# Antibody contacts on an acidic face of an MTH865-like protein

This site on an MTH865-like family protein mixes carboxylates, exposed loop backbone and small nonpolar patches. A binder must compensate for the water it strips from the polar groups while fitting against the proline and aromatic rings between them.

Target sequence: MSTEAELREEFITAFEDAEYPVTGQMDLVPALPKGPRTKFEAGGVSFSVMELASKLGSHADFPYEDVESLVDDIMDALREEDEI

Starting antibody Fv: VH: QVQLVQSGAEVKKPGSSVKVSCKASGGSFNFKAVSWVRQAPGQGLEYLGWIKSKRGTTKYNEKFKGRVTITADKSTSTAYMELSSLRSEDTAVYYCARDSFGLNPVEPLAYWGQGTMVTVSS VL: DVVMTQSPLSLPVTLGQPASISCRSSQSLLDKNGRTFLYWFQQRPGQSPRRLIYKGSNRASGVPDRFSGSGSGTDFTLKISRVEAEDVGVYYCMQFLKHPYTFGQGTKLEIK

Predicted starting complex, target first:
Amino acid sequence: MSTEAELREEFITAFEDAEYPVTGQMDLVPALPKGPRTKFEAGGVSFSVMELASKLGSHADFPYEDVESLVDDIMDALREEDEI
Amino acid sequence: QVQLVQSGAEVKKPGSSVKVSCKASGGSFNFKAVSWVRQAPGQGLEYLGWIKSKRGTTKYNEKFKGRVTITADKSTSTAYMELSSLRSEDTAVYYCARDSFGLNPVEPLAYWGQGTMVTVSS
Amino acid sequence: DVVMTQSPLSLPVTLGQPASISCRSSQSLLDKNGRTFLYWFQQRPGQSPRRLIYKGSNRASGVPDRFSGSGSGTDFTLKISRVEAEDVGVYYCMQFLKHPYTFGQGTKLEIK
Repeated sequence: MSTEAELREEFITAFEDAEYPVTGQMDLVPALPKGPRTKFEAGGVSFSVMELASKLGSHADFPYEDVESLVDDIMDALREEDEI
Repeated sequence: QVQLVQSGAEVKKPGSSVKVSCKASGGSFNFKAVSWVRQAPGQGLEYLGWIKSKRGTTKYNEKFKGRVTITADKSTSTAYMELSSLRSEDTAVYYCARDSFGLNPVEPLAYWGQGTMVTVSS
Repeated sequence: DVVMTQSPLSLPVTLGQPASISCRSSQSLLDKNGRTFLYWFQQRPGQSPRRLIYKGSNRASGVPDRFSGSGSGTDFTLKISRVEAEDVGVYYCMQFLKHPYTFGQGTKLEIK
């Protein structure tokens, strides 16, 4: 499984339990099993929740009605920031 | 400040199509949903659907299944709503509306266009 | 679809007196995190709708403090503490929890 495929699967797993619609970044915090210490890792790349929030910034297109659309934009933000 | 300017009024025959434009200025057009809402004369508000301009993702009210198409052109900051197979009951003012920006969280339908009257008559 | 039911549908009010508009949803608009997906809009005669209240009780920018929203779960109220002539128009509640988003029938506020 590619690094991107692994990361995508981790993000879906983390955020599938969020309350939708997700209208802002703070709506995601209750879904995080380790809270701010939650990390996402694949293929030598690692992101904390705080790093992810910083990189998502203006790339987010709230509201999100499902986890797949949210994670699609997370992956795009990481690509646009050259993190993957 | 966000402004939404819609195309002019239209008179259409039953069975034809109409395409209404909604041009946004001020703030970022990308990363924002544009919604479409209509109002028949003397009636209430009815939600049609939305588009997010970043990916072109749409969601439609199933009541209009197959008749409504919402698109966007990022280069001109313009959203479009096309309604096909027009019937007399489609006579309404059609509004575009956009969610708030700069507030956290985003809140729906913060800014509204001036409306576009579409009259369907034989 | 989530059904939104307003009452009254017609509301004549004397200038300077309070007004109260009820909105009931067919299912709870409160989620597990305490968010309420109920919104109020005002449409003055001949104008586009204007958002008054978001998330149940928060006034939108530029909305006078005589407007307030309250309620929980399925029962919501918009109050105007002292009606002014400029408040004439139709008021709509809307839910933003489940697609398709839906509006109440509207309440027409008039000055007696």

All structures and binding changes are computed predictions, not measurements. Binder residues are marked HC (heavy chain) or LC (light chain), and unmarked residues belong to the target. Numbering is sequential along each chain. Each variant is compared with the template, the best design up to that point.

## The HC CDR2 and CDR3 contacts

HC K54S shortens a lysine that hydrogen-bonds to the target's His59 backbone and rests against Asp73. Predicted binding is impaired, and the template is kept. The variant cannot be placed reliably, but serine probably lacks the reach and charge that suit this acidic region.

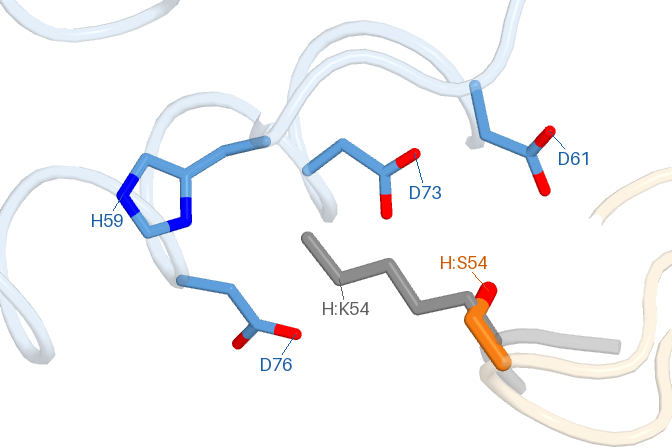
HC K54S laid onto the template's pose near target His59, Asp61, Asp73 and Asp76, with the old side chain gray, the new one orange and target residues blue. The close-ups each come from a single predicted structure, whose polar contacts are dashed; the text follows the consensus of the predictions, so the two can differ.

HC P105T replaces a CDR3 proline that lies against Thr23. The variant is predicted to be a better binder and becomes the template. HC Thr105 hydrogen-bonds to Thr23, while LC Lys55 loses its own bond to that residue. A small polar side chain may suit the target's threonine better than a nonpolar ring does.

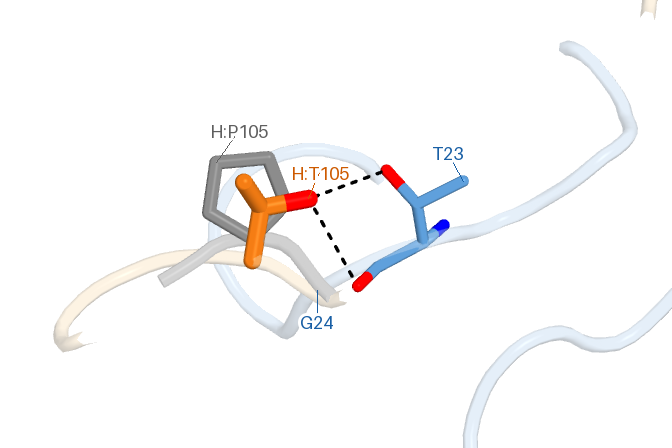
HC P105T beside target Thr23 and Gly24.

## The Glu19 loop and the Glu65 contact

LC K32Y changes a CDR1 lysine that presses against Glu19 and bonds to it through its own backbone. With tyrosine in place, the antibody is expected to bind far worse, and the template stands. No dependable pose emerges, though a bulky, rigid ring may be hard to accommodate beside this carboxylate.

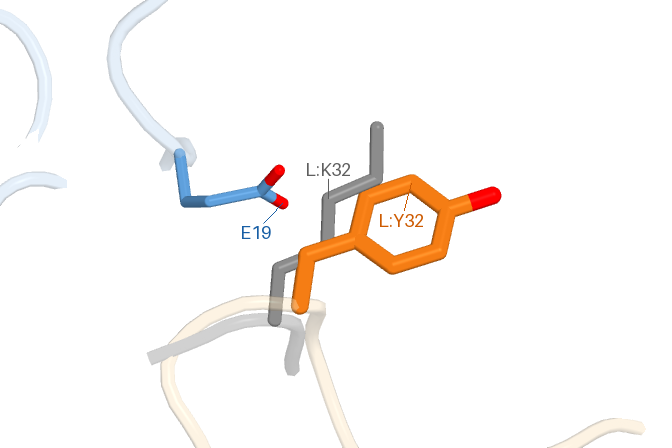
LC K32Y beside target Glu19.

LC N33P alters the neighboring asparagine, which touches Glu19 and Pro30. Should it be made, recognition is predicted to deteriorate sharply, so it is not retained. The new proline contacts Glu19 but not Pro30. LC Asp31 also loses its packing against Glu19, and LC Lys32 its backbone bond, suggesting that proline's restricted backbone distorts the loop.

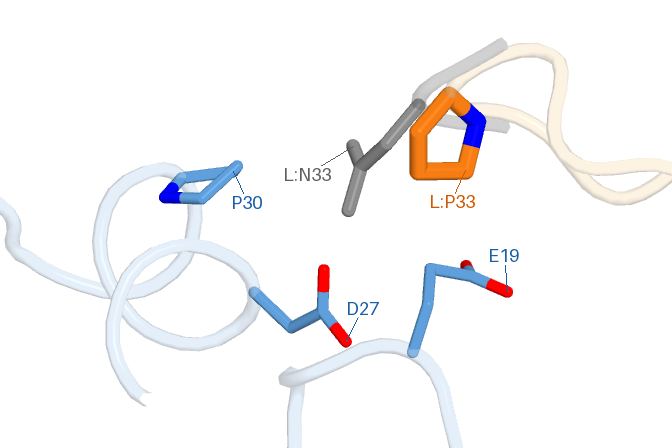
LC N33P with target Glu19, Asp27 and Pro30.

Consider HC K59Y/T105L, which replaces a CDR2 lysine salt-bridged to Glu65 and the threonine bonded to Thr23. Modelled affinity is greatly lowered, and the template is unchanged. The pose is uncertain. Tyrosine lacks the positive charge and leucine the hydroxyl, so either could be responsible.

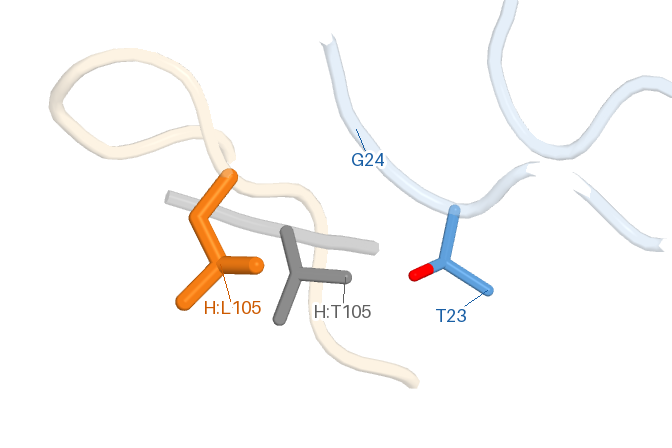
HC T105L beside target Thr23 and Gly24.

LC N33R puts a long cation in place of the asparagine touching Glu19 and Pro30. Computed binding is impaired, and asparagine stays. Arginine keeps both contacts, while HC Lys54 exchanges its hydrogen bond to the His59 backbone for simple packing. These changes do not clearly explain the result, but extra positive charge is evidently not always favored.

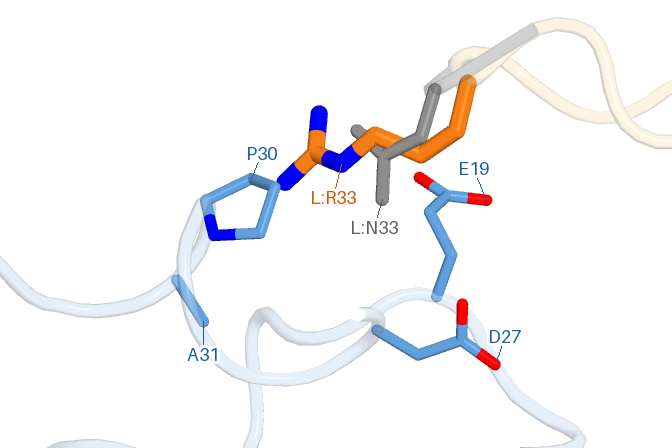
LC N33R with target Glu19, Asp27, Pro30 and Ala31.

HC T105G/LC R35N removes the threonine bonded to Thr23 and shortens a CDR1 arginine. That arginine hydrogen-bonds to the backbones of Glu19 and Pro21 and lies against Asp27 in a salt bridge. The variant is predicted to be a much worse binder and is set aside. Its contacts cannot be assigned. Asparagine seems too short to span the arginine's partners, although the glycine may also contribute.

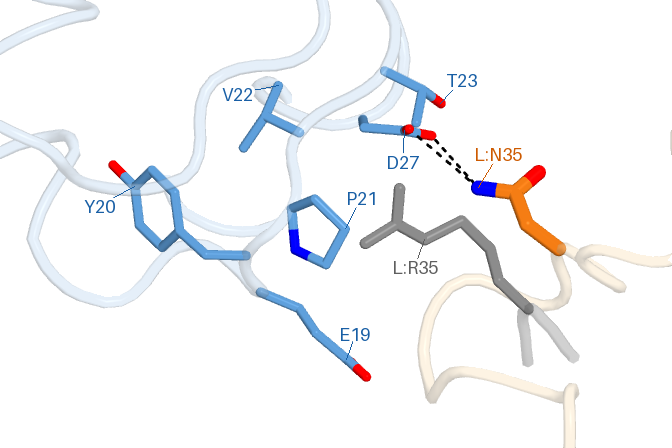
LC R35N with target Glu19, Tyr20, Pro21, Val22, Thr23 and Asp27.

## The acidic helix

HC R55T replaces a CDR2 arginine that forms salt bridges with Asp73 and Asp76, rests on Asp72 and bonds to its backbone. With threonine in place, the antibody is expected to bind worse, so arginine remains. Threonine only grazes Asp61 and Asp73, probably because a short, neutral side chain cannot engage the helix's clustered carboxylates.

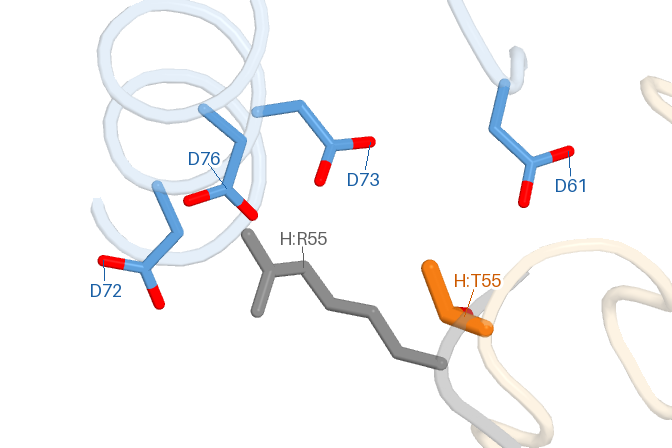
HC R55T with target Asp61, Asp72, Asp73 and Asp76.

HC K54F/T105L makes two polar positions hydrophobic. In the current template, HC Lys54 bonds to the His59 backbone, touches Asp61 and pairs with Asp73, while HC Thr105 bonds to Thr23. Recognition is predicted to deteriorate severely, and neither mutation is kept. No reliable pose is obtained. Leaving polar target groups without partners is a plausible cause, but the two effects cannot be separated.

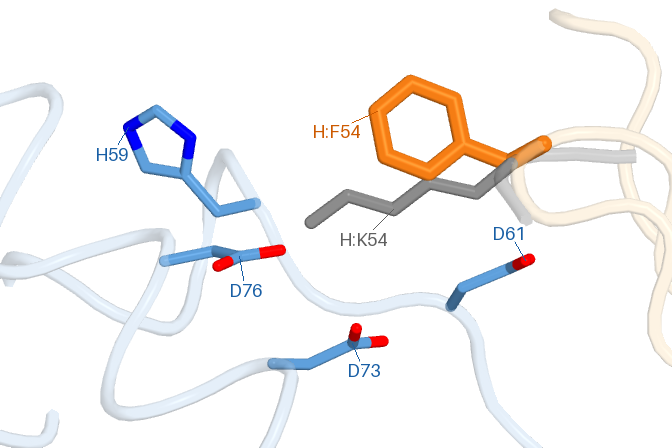
HC K54F laid onto the template's pose near target His59, Asp61, Asp73 and Asp76.

## Around Pro21, Asp61 and Pro63

Consider HC A33M/LC L97K, in which the original CDR1 alanine only brushes Pro63 and the CDR3 leucine scarcely reaches Tyr20 and Pro21. Predicted affinity is raised, and both mutations enter the template. HC Met33 now packs against Pro63, whereas LC Lys97 remains peripheral. HC Arg55 loses its Asp72 contacts, and LC Asn33 its contact with Glu19. Methionine may fill space over the proline ring and lysine may complement the target's negative charge, but neither is tested alone.

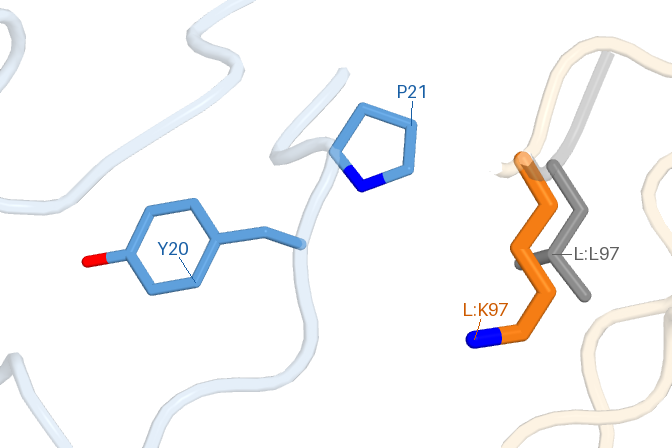
LC L97K beside target Tyr20 and Pro21.

HC K32G removes the side chain of a CDR1 lysine that makes only marginal contact with Asp61. Modelled binding is greatly improved, and this variant becomes the template. The glycine backbone hydrogen-bonds to Asp61, HC Phe31 settles against Ala60 and Asp61, and LC Lys55 regains its bond to Thr23. Glycine's small size and conformational freedom probably let the loop sit closer to the target.

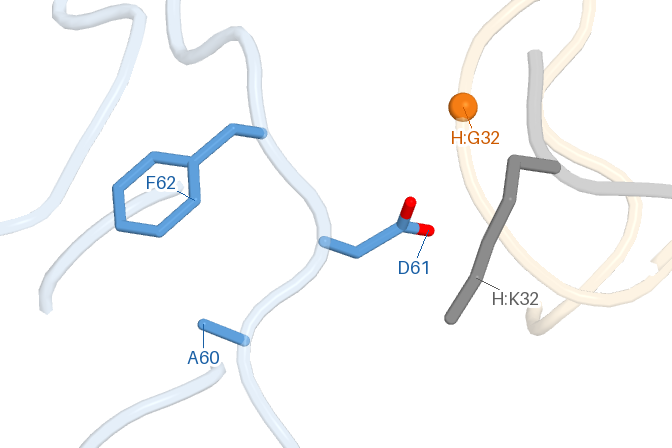
HC K32G with target Ala60, Asp61 and Phe62.

HC G32D/LC F37Y replaces the glycine bonded to Asp61 and adds a hydroxyl to a CDR1 ring resting on Pro21. The variant is computed to be a far worse binder and is not adopted. LC Tyr37 keeps the packing and bonds to the Pro21 backbone, but HC Asp32 hardly contacts Asp61.

Elsewhere, HC Lys54 gains a bond to the Ser58 backbone, HC Arg55 packing against Asp73, and LC Lys97 a salt bridge to Glu19. Against this, HC Phe31 leaves Asp61, HC Thr105 loses its bond to Thr23, and LC Lys32 loses its backbone bond to Glu19. Crowding and repulsion near Asp61 may outweigh the gains, though a cost from the tyrosine cannot be excluded.

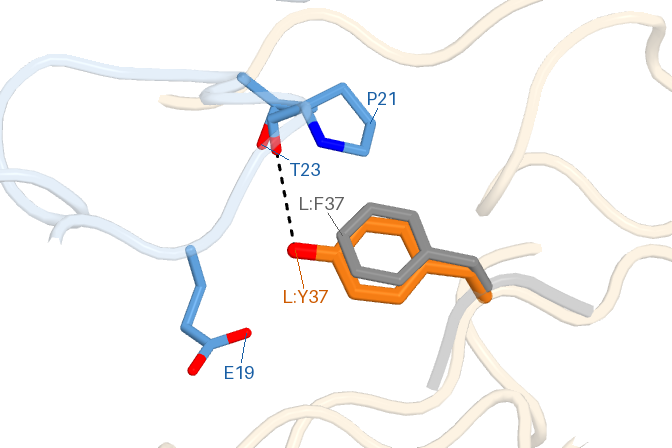
LC F37Y with target Glu19, Pro21 and Thr23.

## Side chains and backbone of the target loops

LC K32Q neutralizes the lysine that, in this template, meets Glu19 through packing, a salt bridge and a bond from its own backbone. With glutamine in place, the antibody is expected to bind about as well, and the template stands. Only the packing survives, suggesting that the charge is dispensable. The contrast with tyrosine points to a preference for a flexible polar side chain.

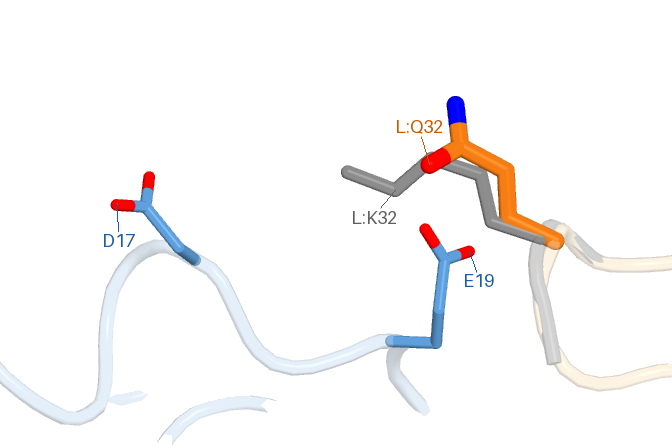
LC K32Q beside target Asp17 and Glu19.

HC G102S/V106L changes two CDR3 residues. The glycine has no persistent target contact, while the valine touches Phe62 and shares a backbone-to-backbone hydrogen bond with Thr23. Recognition is predicted to continue essentially unaltered, so the pair is not carried forward. HC Ser102 remains unengaged, and HC Leu106 keeps the valine's contacts while adding packing against Thr23 and Pro63.

HC Lys54 gains bonds to the Ser58 and Ala60 backbones, and HC Arg55 to that of His59. However, HC Phe31 loses its packing against Ala60 and Asp61, and HC Gly32 its bond to Asp61. The gains and losses may roughly cancel.

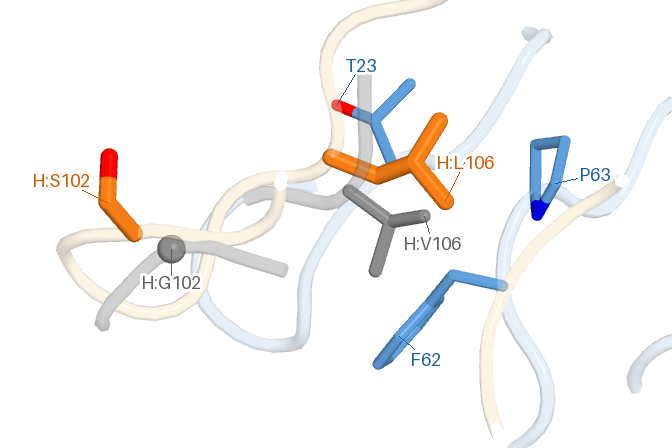
HC G102S/V106L with target Thr23, Phe62 and Pro63.

Consider HC K52E, which reverses the charge of a CDR2 lysine that lies against Asp61 and Pro63 and bonds to both backbones. Predicted affinity is sharply lowered, and lysine is retained. The variant has no trustworthy pose. Glutamate cannot donate hydrogen bonds to backbone carbonyls and is probably repelled by Asp61.

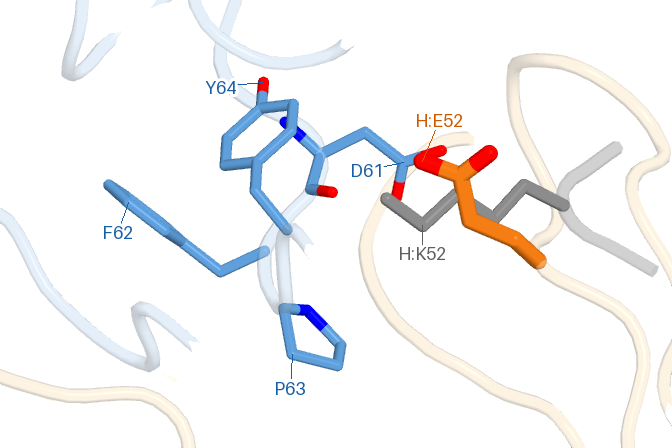
HC K52E with target Asp61, Phe62, Pro63 and Tyr64.

## The whole interface

The best design carries HC K32G/A33M/P105T and LC L97K. It is predicted to bind far better than the starting antibody, with a confidently modelled interface.

Final sequence: VH: QVQLVQSGAEVKKPGSSVKVSCKASGGSFNFGMVSWVRQAPGQGLEYLGWIKSKRGTTKYNEKFKGRVTITADKSTSTAYMELSSLRSEDTAVYYCARDSFGLNTVEPLAYWGQGTMVTVSS VL: DVVMTQSPLSLPVTLGQPASISCRSSQSLLDKNGRTFLYWFQQRPGQSPRRLIYKGSNRASGVPDRFSGSGSGTDFTLKISRVEAEDVGVYYCMQFKKHPYTFGQGTKLEIK

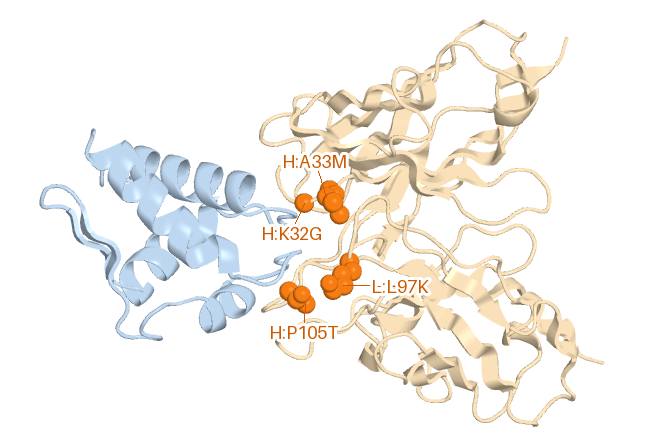
The final complex, with the target pale blue, the binder pale orange and side chains that differ from the start as orange spheres.

The predictions favor long cationic side chains where they reach target backbone or carboxylates. The evidence is clearest for HC Lys52, HC Lys54 and HC Arg55, while support for HC Lys59 and LC Arg35 comes from paired mutations. They also favor glycine at HC 32 beside Asp61, and a small hydrogen-bonding residue at HC 105 beside Thr23.

In the final model, nonpolar HC Met33, HC Val106, LC Phe37 and LC Phe96 cover Pro21, Phe62 and Pro63. HC Phe31 lies against Ala60 and Asp61, and HC Trp50 and LC Tyr101 hydrogen-bond to Glu65.

The predictions disfavor shortening the HC CDR2 cations, placing acids near Asp61, and introducing tyrosine at LC 32 or proline or arginine at LC 33. Even on this acidic surface, the value of a positive charge appears to depend on where it sits and whether its loop can still fit closely against the target.